Antibody substitutions against a UspA domain-containing protein

The target was a UspA domain-containing protein: MHYFAGTASVHTTAAICDYLDERATATDTVTVVAVTPPGDPTARRDAQEALNVAPVRLATVGEINTELREDDGEPAEVLLETAAAADVDELVIASVDGISNESAAVGSTAHAVLEAATLPVVVVPGPEL

The starting antibody Fv, numbered sequentially along each chain, was: VH: QVQLVQSGAEVKKPGASVKVSCKASGYILLFEPIHWVRQAPGQGLEWMGRINLVGNGIKYAPRLQDRVTMTRDTSTSTVYMELSSLRSEDTAVYYCARGLGFESRTYWGQGTTVTVSS VL: DVVMTQSPLSLPVTLGQPASISCKSSQSLLNPFGKNRLHWFQQRPGQSPRRLIYKASKRASGVPDRFSGSGSGTDFTLKISRVEAEDVGVYYCMQGLQLPFTFGQGTRLEIK

The predicted pose of the binder on its target:
Amino acid sequence: MHYFAGTASVHTTAAICDYLDERATATDTVTVVAVTPPGDPTARRDAQEALNVAPVRLATVGEINTELREDDGEPAEVLLETAAAADVDELVIASVDGISNESAAVGSTAHAVLEAATLPVVVVPGPEL
Amino acid sequence: QVQLVQSGAEVKKPGASVKVSCKASGYILLFEPIHWVRQAPGQGLEWMGRINLVGNGIKYAPRLQDRVTMTRDTSTSTVYMELSSLRSEDTAVYYCARGLGFESRTYWGQGTTVTVSS
Amino acid sequence: DVVMTQSPLSLPVTLGQPASISCKSSQSLLNPFGKNRLHWFQQRPGQSPRRLIYKASKRASGVPDRFSGSGSGTDFTLKISRVEAEDVGVYYCMQGLQLPFTFGQGTRLEIK
């Protein structure tokens, strides 16, 4: 299978990797994408740090790809368009982007993905606290 | 800088095939499609299809799907478009392009002129 | 396929005067996020096309602010507030909502 994951933070990538470590095998492909605004060096650095978690945590998966996309569109729009163009099997996202408040809330990106998706979507719990 | 460099002009006879290459350099996105668009002399633009450098994201325009094949070589970041059973109406400039859809920036190759004549 | 219709197809303009190009689609170009997947390209003589406007109204990097796009759904407009000599060329709208991507016929802008 080809799993496609969207992330904005190290903590979100770790949560996604916890899910994928139990499902993805040496015959599977995992692609992790981070979306940042163009021309924002801080956002770019943070996104690259988030992406770097996946190869370390998922070393036993058959193929790991990471990609940083600079785009001024909504993250959900970019994720869904990229996943569709790559013809992937499953989209994996966290319920919130990064560390959330005490309340278990569904973030705006997760909500938008679920409303617009035409492929299987798995929503993993966001990072605690 | 992102660049798309295409192979040179070709002259072909009807019934032959042509294969045009497009090499990407600079900041390369493996999952952003490279599109093929052609323009007949004095005519508008026609989308032919798209291909990712990695993965299974190949889509063809329905009008051309029986004659067009897109392939890639990920190690050289190069994609290829092959058009078979050429006709005179296939005479056109063939462009590869990246970021053609919803993206804020589009990068175009320089174009490859294919002339089909008897 | 989504049919894209441009008007006018030929647009002679006096230097310094405004220009306006219409693009109509056979169906709505709004995606589920409420964004119009309508894009404008310019092709100067002898050159590859370049993006001018994306998502109906956003200017691409390096595009002068005399270019603006407007419209939603099925009806879209590209405007040039003051035409300059380097604006000569053909202008295309394109829908990027569904495959195959389709272009308008093109509008040839010329200085009279």

All structures and outcomes described here came from computation, not from experiment.

The first step, light-chain N31E in CDR-L1, did essentially nothing to predicted binding. Asn31 had hydrogen-bonded to target Glu77, whereas Glu31 put a negative charge beside that acid. Added packing by heavy-chain Leu29 and Phe102 may have offset the mismatch. The starting design remained the incumbent.

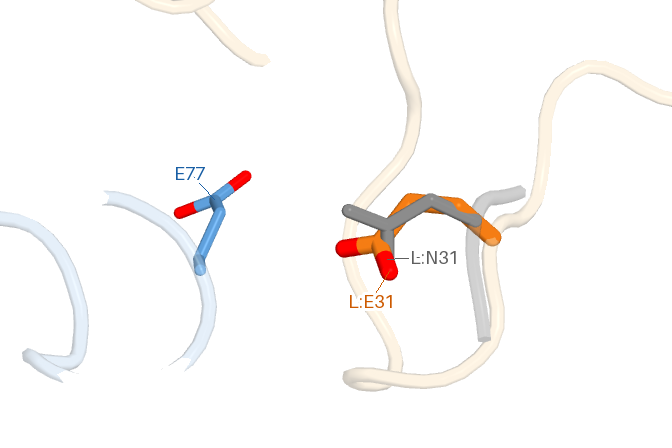
Light-chain N31E beside target Glu77, with the old side chain gray, the new one orange and target residues blue. In every panel, a dashed line is a polar contact in that particular model; the text follows the consensus of the predictions, so the two can differ.

In the computational screen, heavy-chain N52V in CDR-H2 was predicted to strengthen binding greatly. Asn52 had only grazed target Ala85 and Ala86, while Val52 packed against both. Alanine side chains offer an amide no hydrogen-bonding partner, so a compact hydrophobic residue probably suited this helical patch better. The variant became the incumbent.

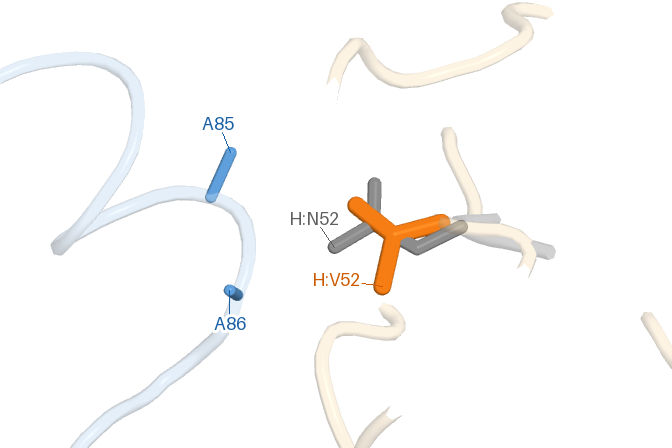
Heavy-chain N52V with target Ala85 and Ala86.

The light-chain N31R variant was scored against the incumbent, and its predicted binding was judged worse. Arg31 exchanged the hydrogen bond to target Glu77 for a salt bridge with target Glu81. Meanwhile, light-chain Arg37 stopped packing against Glu81, and light-chain Tyr54 lost its hydrogen bond to target Asp72. A second long cation may have crowded an acid that was already paired. Asn31 was retained.

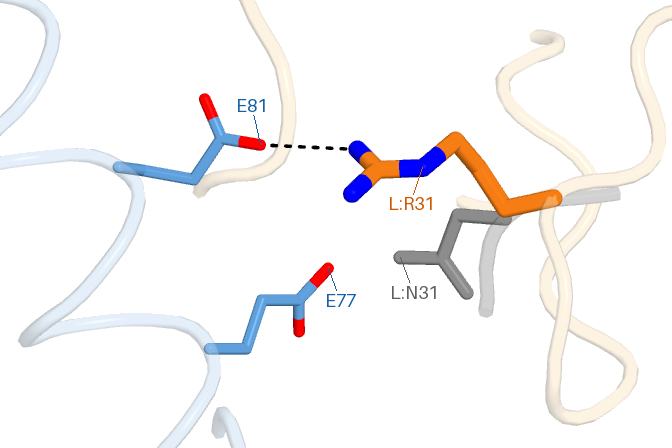
Light-chain N31R with target Glu77 and Glu81.

The light-chain Y54H change, in the framework, helped modelled binding and was carried forward. Tyr54 had packed against target Asp72 and hydrogen-bonded to it, but His54 made no lasting contact. The benefit was probably indirect: light-chain Lys58 now formed a salt bridge with Asp72, and the backbone of heavy-chain Ser104 hydrogen-bonded to target Asp71. Light-chain Arg37 again lost its packing against target Glu81, so that loss alone was unlikely to explain the previous result.

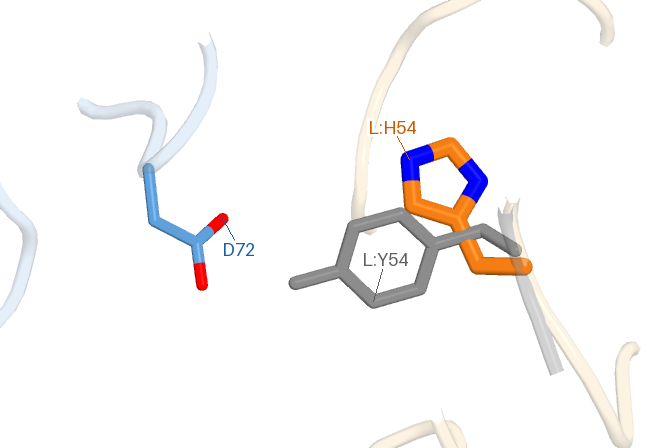
Light-chain Y54H with target Asp72.

The computed effect of light-chain F33Y in CDR-L1 was to reduce binding, and Phe33 stayed. Tyr33 still lay against target Ala76, Glu77 and Ala116, but no longer against Leu80. Farther away, target Arg69 lost both its packing with heavy-chain Glu32 and its salt bridge with heavy-chain Glu103. Accommodating the extra hydroxyl may have shifted the antibody at the expense of those contacts.

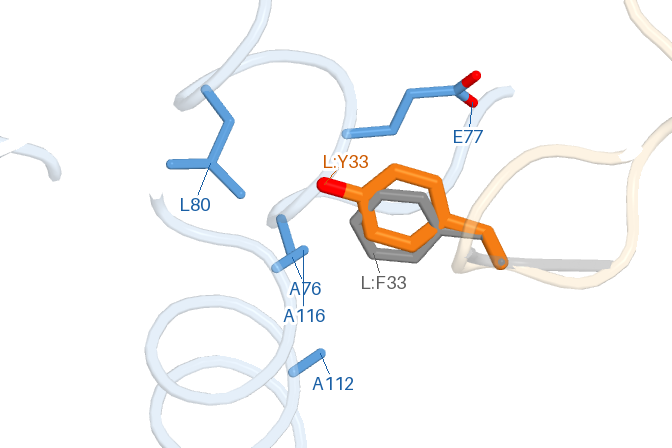
Light-chain F33Y with target Ala76, Glu77, Leu80, Ala112 and Ala116.

Heavy-chain R105L in CDR-H3 was predicted to weaken binding greatly and was discarded. Arg105 had merely brushed target Pro38, and Leu105 had no stable contact, so little changed locally. However, heavy-chain Glu32 and Glu103 both lost their salt bridges to target Arg69, and Glu32 lost its packing there too. Arg105 may have supported the loop shape or charge balance that positioned those acids.

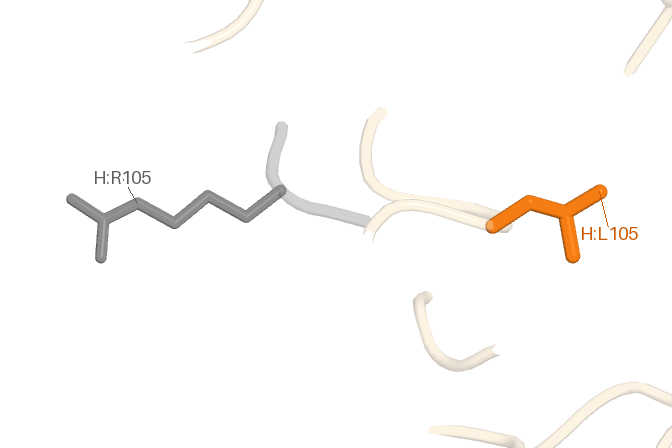
Heavy-chain R105L, with the old binder laid onto the new pose and no target residue near enough to draw.

When light-chain R37L in CDR-L1 was compared with the incumbent, its predicted binding was judged equivalent. Arg37 had formed salt bridges with target Glu77 and Glu81, whereas Leu37 scarcely reached Glu77. Those bridges may have earned little over interactions with water, or new packing of heavy-chain Phe102 against Glu77 may have compensated. The incumbent stood.

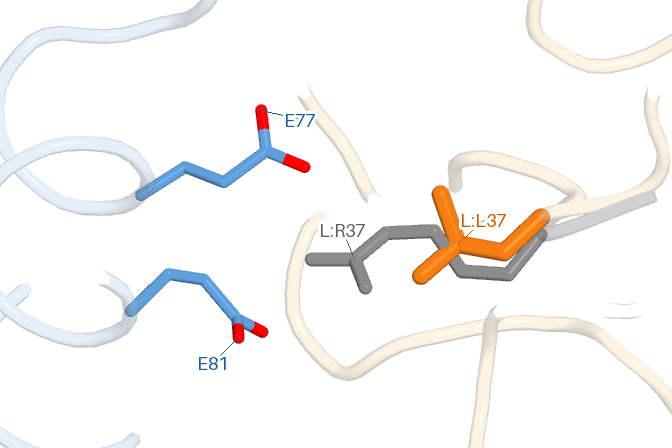
Light-chain R37L with target Glu77 and Glu81.

The heavy-chain V54K substitution in CDR-H2 helped predicted binding and joined the incumbent. Val54 had made only glancing contact with target Glu63 and Asn65. Lys54 formed a salt bridge with the former, and both hydrogen-bonded to and packed against the latter. Its length and charge appeared to suit this polar strand surface. Heavy-chain Phe102 also gained packing against target Glu77.

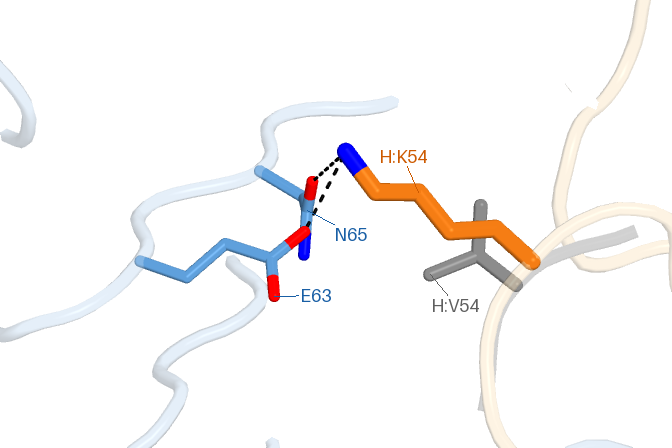
Heavy-chain V54K with target Glu63 and Asn65.

Heavy-chain S104D in CDR-H3 made essentially no difference to computed binding and was not kept. Asp104 preserved the backbone hydrogen bond to target Asp71 but lost the one from the serine side chain. It packed against target Asp71 and Asp72 and hydrogen-bonded to the backbone of Asp72. Repulsion from those same acids plausibly cancelled the added contacts.

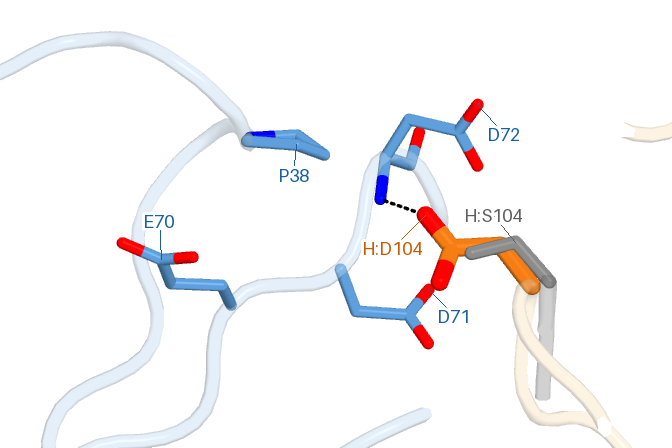
Heavy-chain S104D with target Pro38, Glu70, Asp71 and Asp72.

In the next step, heavy-chain E32Y in CDR-H1 was predicted to weaken binding. Tyr32 still rested against target Arg69 but could not replace the glutamate's salt bridge. Heavy-chain Lys54 also lost its hold on target Asn65, and heavy-chain Phe102 its packing against target Glu77. The charge pair probably mattered, although these other losses may have shared the cost. Glu32 was retained.

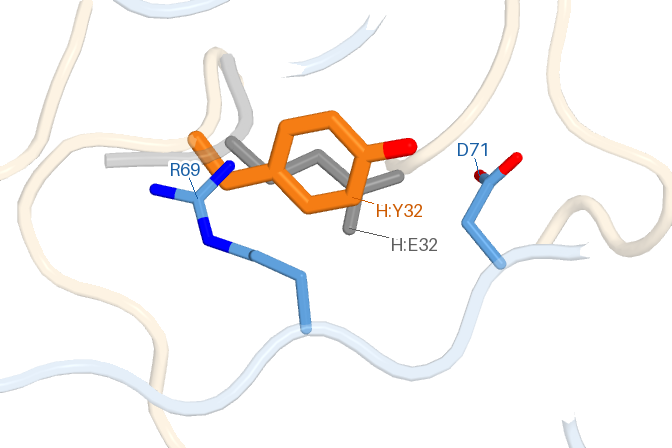
Heavy-chain E32Y with target Arg69 and Asp71.

Scored against the incumbent, light-chain F33L was judged equivalent in predicted binding and was set aside. The smaller Leu33 kept contact with target Glu77, Ala112 and Ala116 while giving up Ala76 and Leu80. Within the light chain, the Asn31 hydrogen bond and Lys58 salt bridge to the target disappeared. New packing by light-chain Arg37 and Lys55, against target Glu81 and Glu77 respectively, may have balanced these losses.

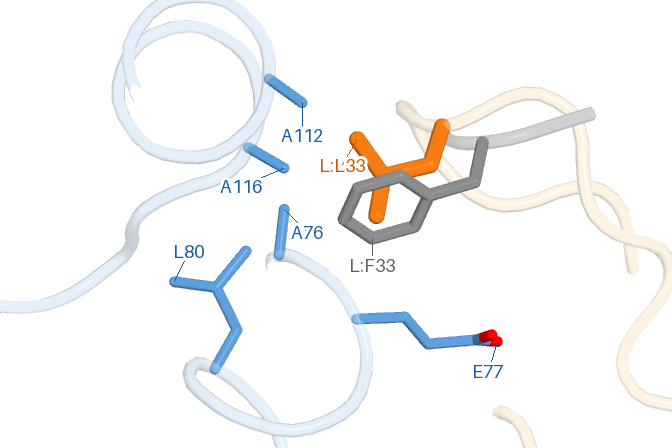
Light-chain F33L with target Ala76, Glu77, Leu80, Ala112 and Ala116.

The heavy-chain E103D change in CDR-H3 was neutral for modelled binding, so Glu103 stayed. The shorter acid lost the salt bridge to target Arg69 and sat near the like charge of target Asp71. Heavy-chain Ser104 lost its backbone bond to Asp71, and light-chain Arg37 its bridge to target Glu77. Heavy-chain Arg105 gained a hydrogen bond to the backbone of target Glu70, but the contacts did not fully explain the tolerance.

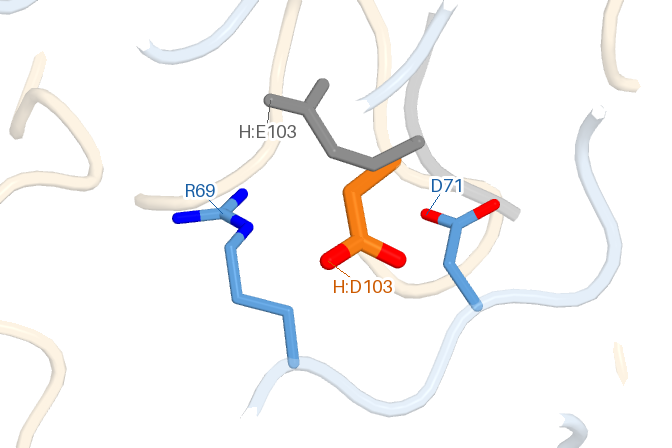
Heavy-chain E103D with target Arg69 and Asp71.

Light-chain K58N in CDR-L2 did essentially nothing to predicted binding and was not adopted. Asn58 gave up the salt bridge with target Asp72 and found no other steady partner. This suggested that the bridge alone had not accounted for the earlier gain from light-chain Y54H.

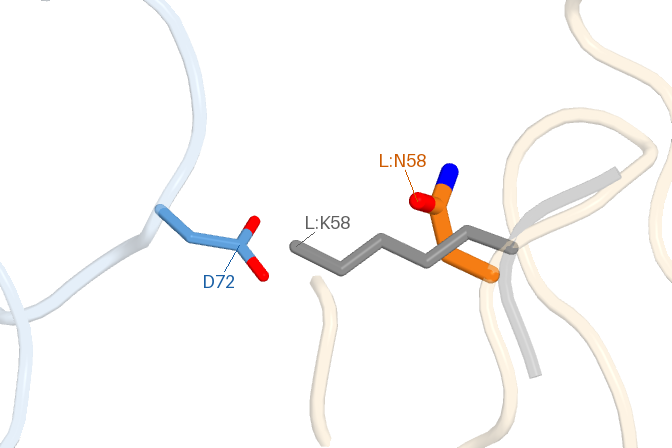
Light-chain K58N with target Asp72.

In the screen, light-chain F33Q was predicted to leave binding about unchanged, and the incumbent was kept. Phe33 had covered target Ala76, Glu77, Leu80, Ala112 and Ala116, while Gln33 only skimmed the last two. The ring's packing therefore seemed dispensable, and the tyrosine penalty more likely arose from fitting a larger rigid group than from losing Leu80.

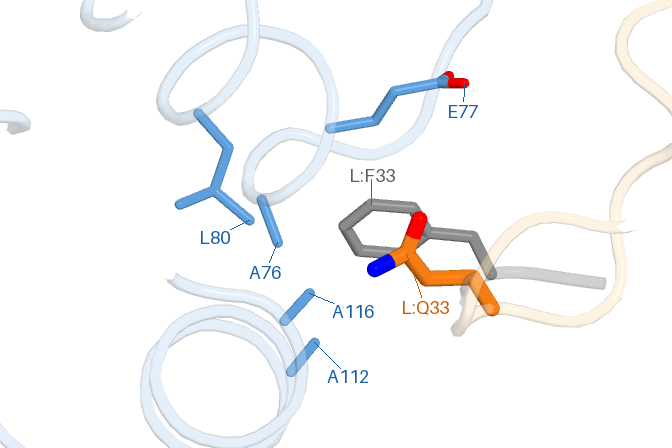
Light-chain F33Q with target Ala76, Glu77, Leu80, Ala112 and Ala116.

Light-chain P32V in CDR-L1 was weighed against the incumbent, and its computed binding was judged equivalent. Proline and valine both packed against target Ala116, and no other contacts changed. Either small nonpolar side chain apparently served, and Pro32 remained.

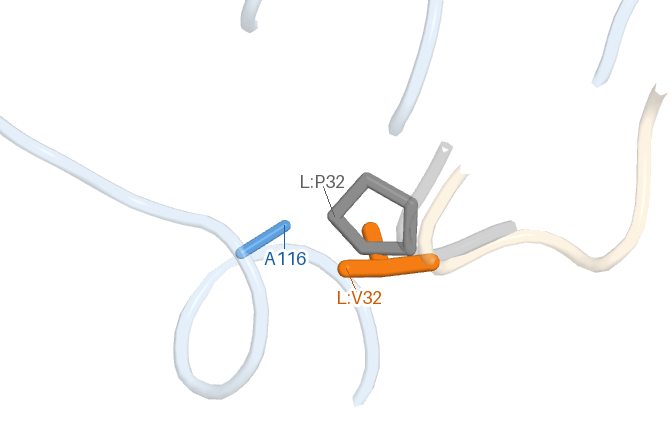
Light-chain P32V with target Ala116.

The heavy-chain R50Y substitution in CDR-H2 was neutral for predicted binding and was not carried forward. Tyr50 packed against target Ala85, as Arg50 had, and added a hydrogen bond to its backbone. That gain may have been offset in CDR-H1, where heavy-chain Phe31 lost its backbone bond and packing with target Glu67, and heavy-chain Glu32 its packing with target Arg69.

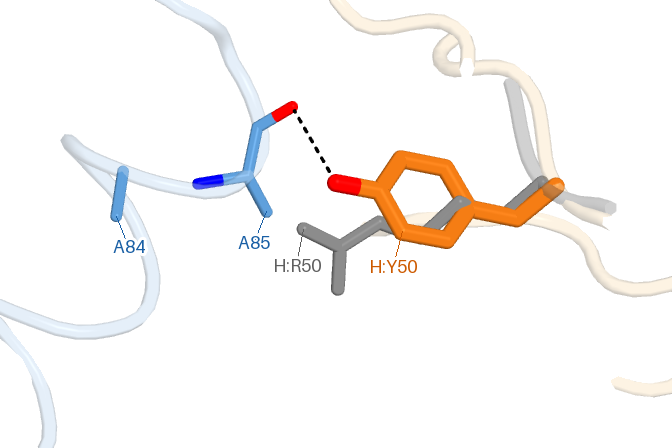
Heavy-chain R50Y with target Ala84 and Ala85.

The best design overall combined heavy-chain N52V and V54K with light-chain Y54H. It was predicted to bind far better than the start, with a confidently modelled interface. Its sequence was: VH: QVQLVQSGAEVKKPGASVKVSCKASGYILLFEPIHWVRQAPGQGLEWMGRIVLKGNGIKYAPRLQDRVTMTRDTSTSTVYMELSSLRSEDTAVYYCARGLGFESRTYWGQGTTVTVSS VL: DVVMTQSPLSLPVTLGQPASISCKSSQSLLNPFGKNRLHWFQQRPGQSPRRLIHKASKRASGVPDRFSGSGSGTDFTLKISRVEAEDVGVYYCMQGLQLPFTFGQGTRLEIK

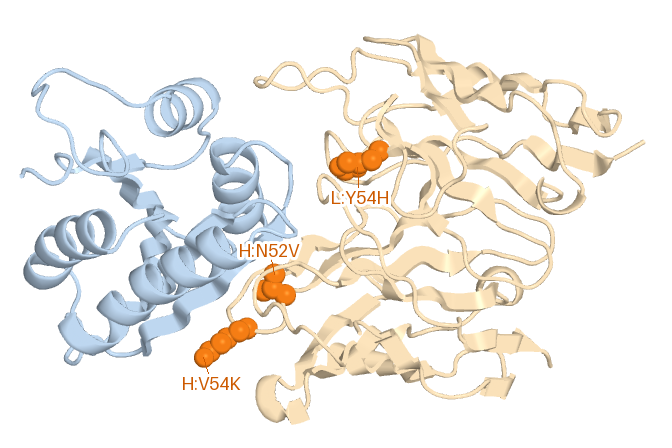
The whole final complex, with the target pale blue, the binder pale orange and the side chains that differ from the start as orange spheres.

Against this target, the predictions favored a compact hydrophobic side chain at heavy-chain position 52, facing target Ala85 and Ala86, and a long positive one at heavy-chain position 54, reaching target Glu63 and Asn65. They also favored an acid at heavy-chain position 32 to pair with target Arg69. Two preferences appeared indirect: arginine over leucine at heavy-chain position 105, and histidine over tyrosine at light-chain position 54.

Heavy-chain Tyr27, Leu29, Leu30 and Phe31 lined the target strand around Glu67 and Leu68, and heavy-chain Phe102 lay against target Glu77, Val78 and Glu81. These residues formed much of the modelled interface, although none was substituted to test its contribution. The light-chain contacts were comparatively forgiving, as Pro32, Phe33, Arg37 and Lys58 each had a replacement with little predicted effect.

The predictions disfavored arginine at light-chain position 31, tyrosine at light-chain position 33 or heavy-chain position 32, and above all leucine at heavy-chain position 105, which cost target Arg69 both of its salt bridges to the antibody. Placing an acid next to target Asp71, Asp72 or Glu77 was tolerated but brought no predicted gain.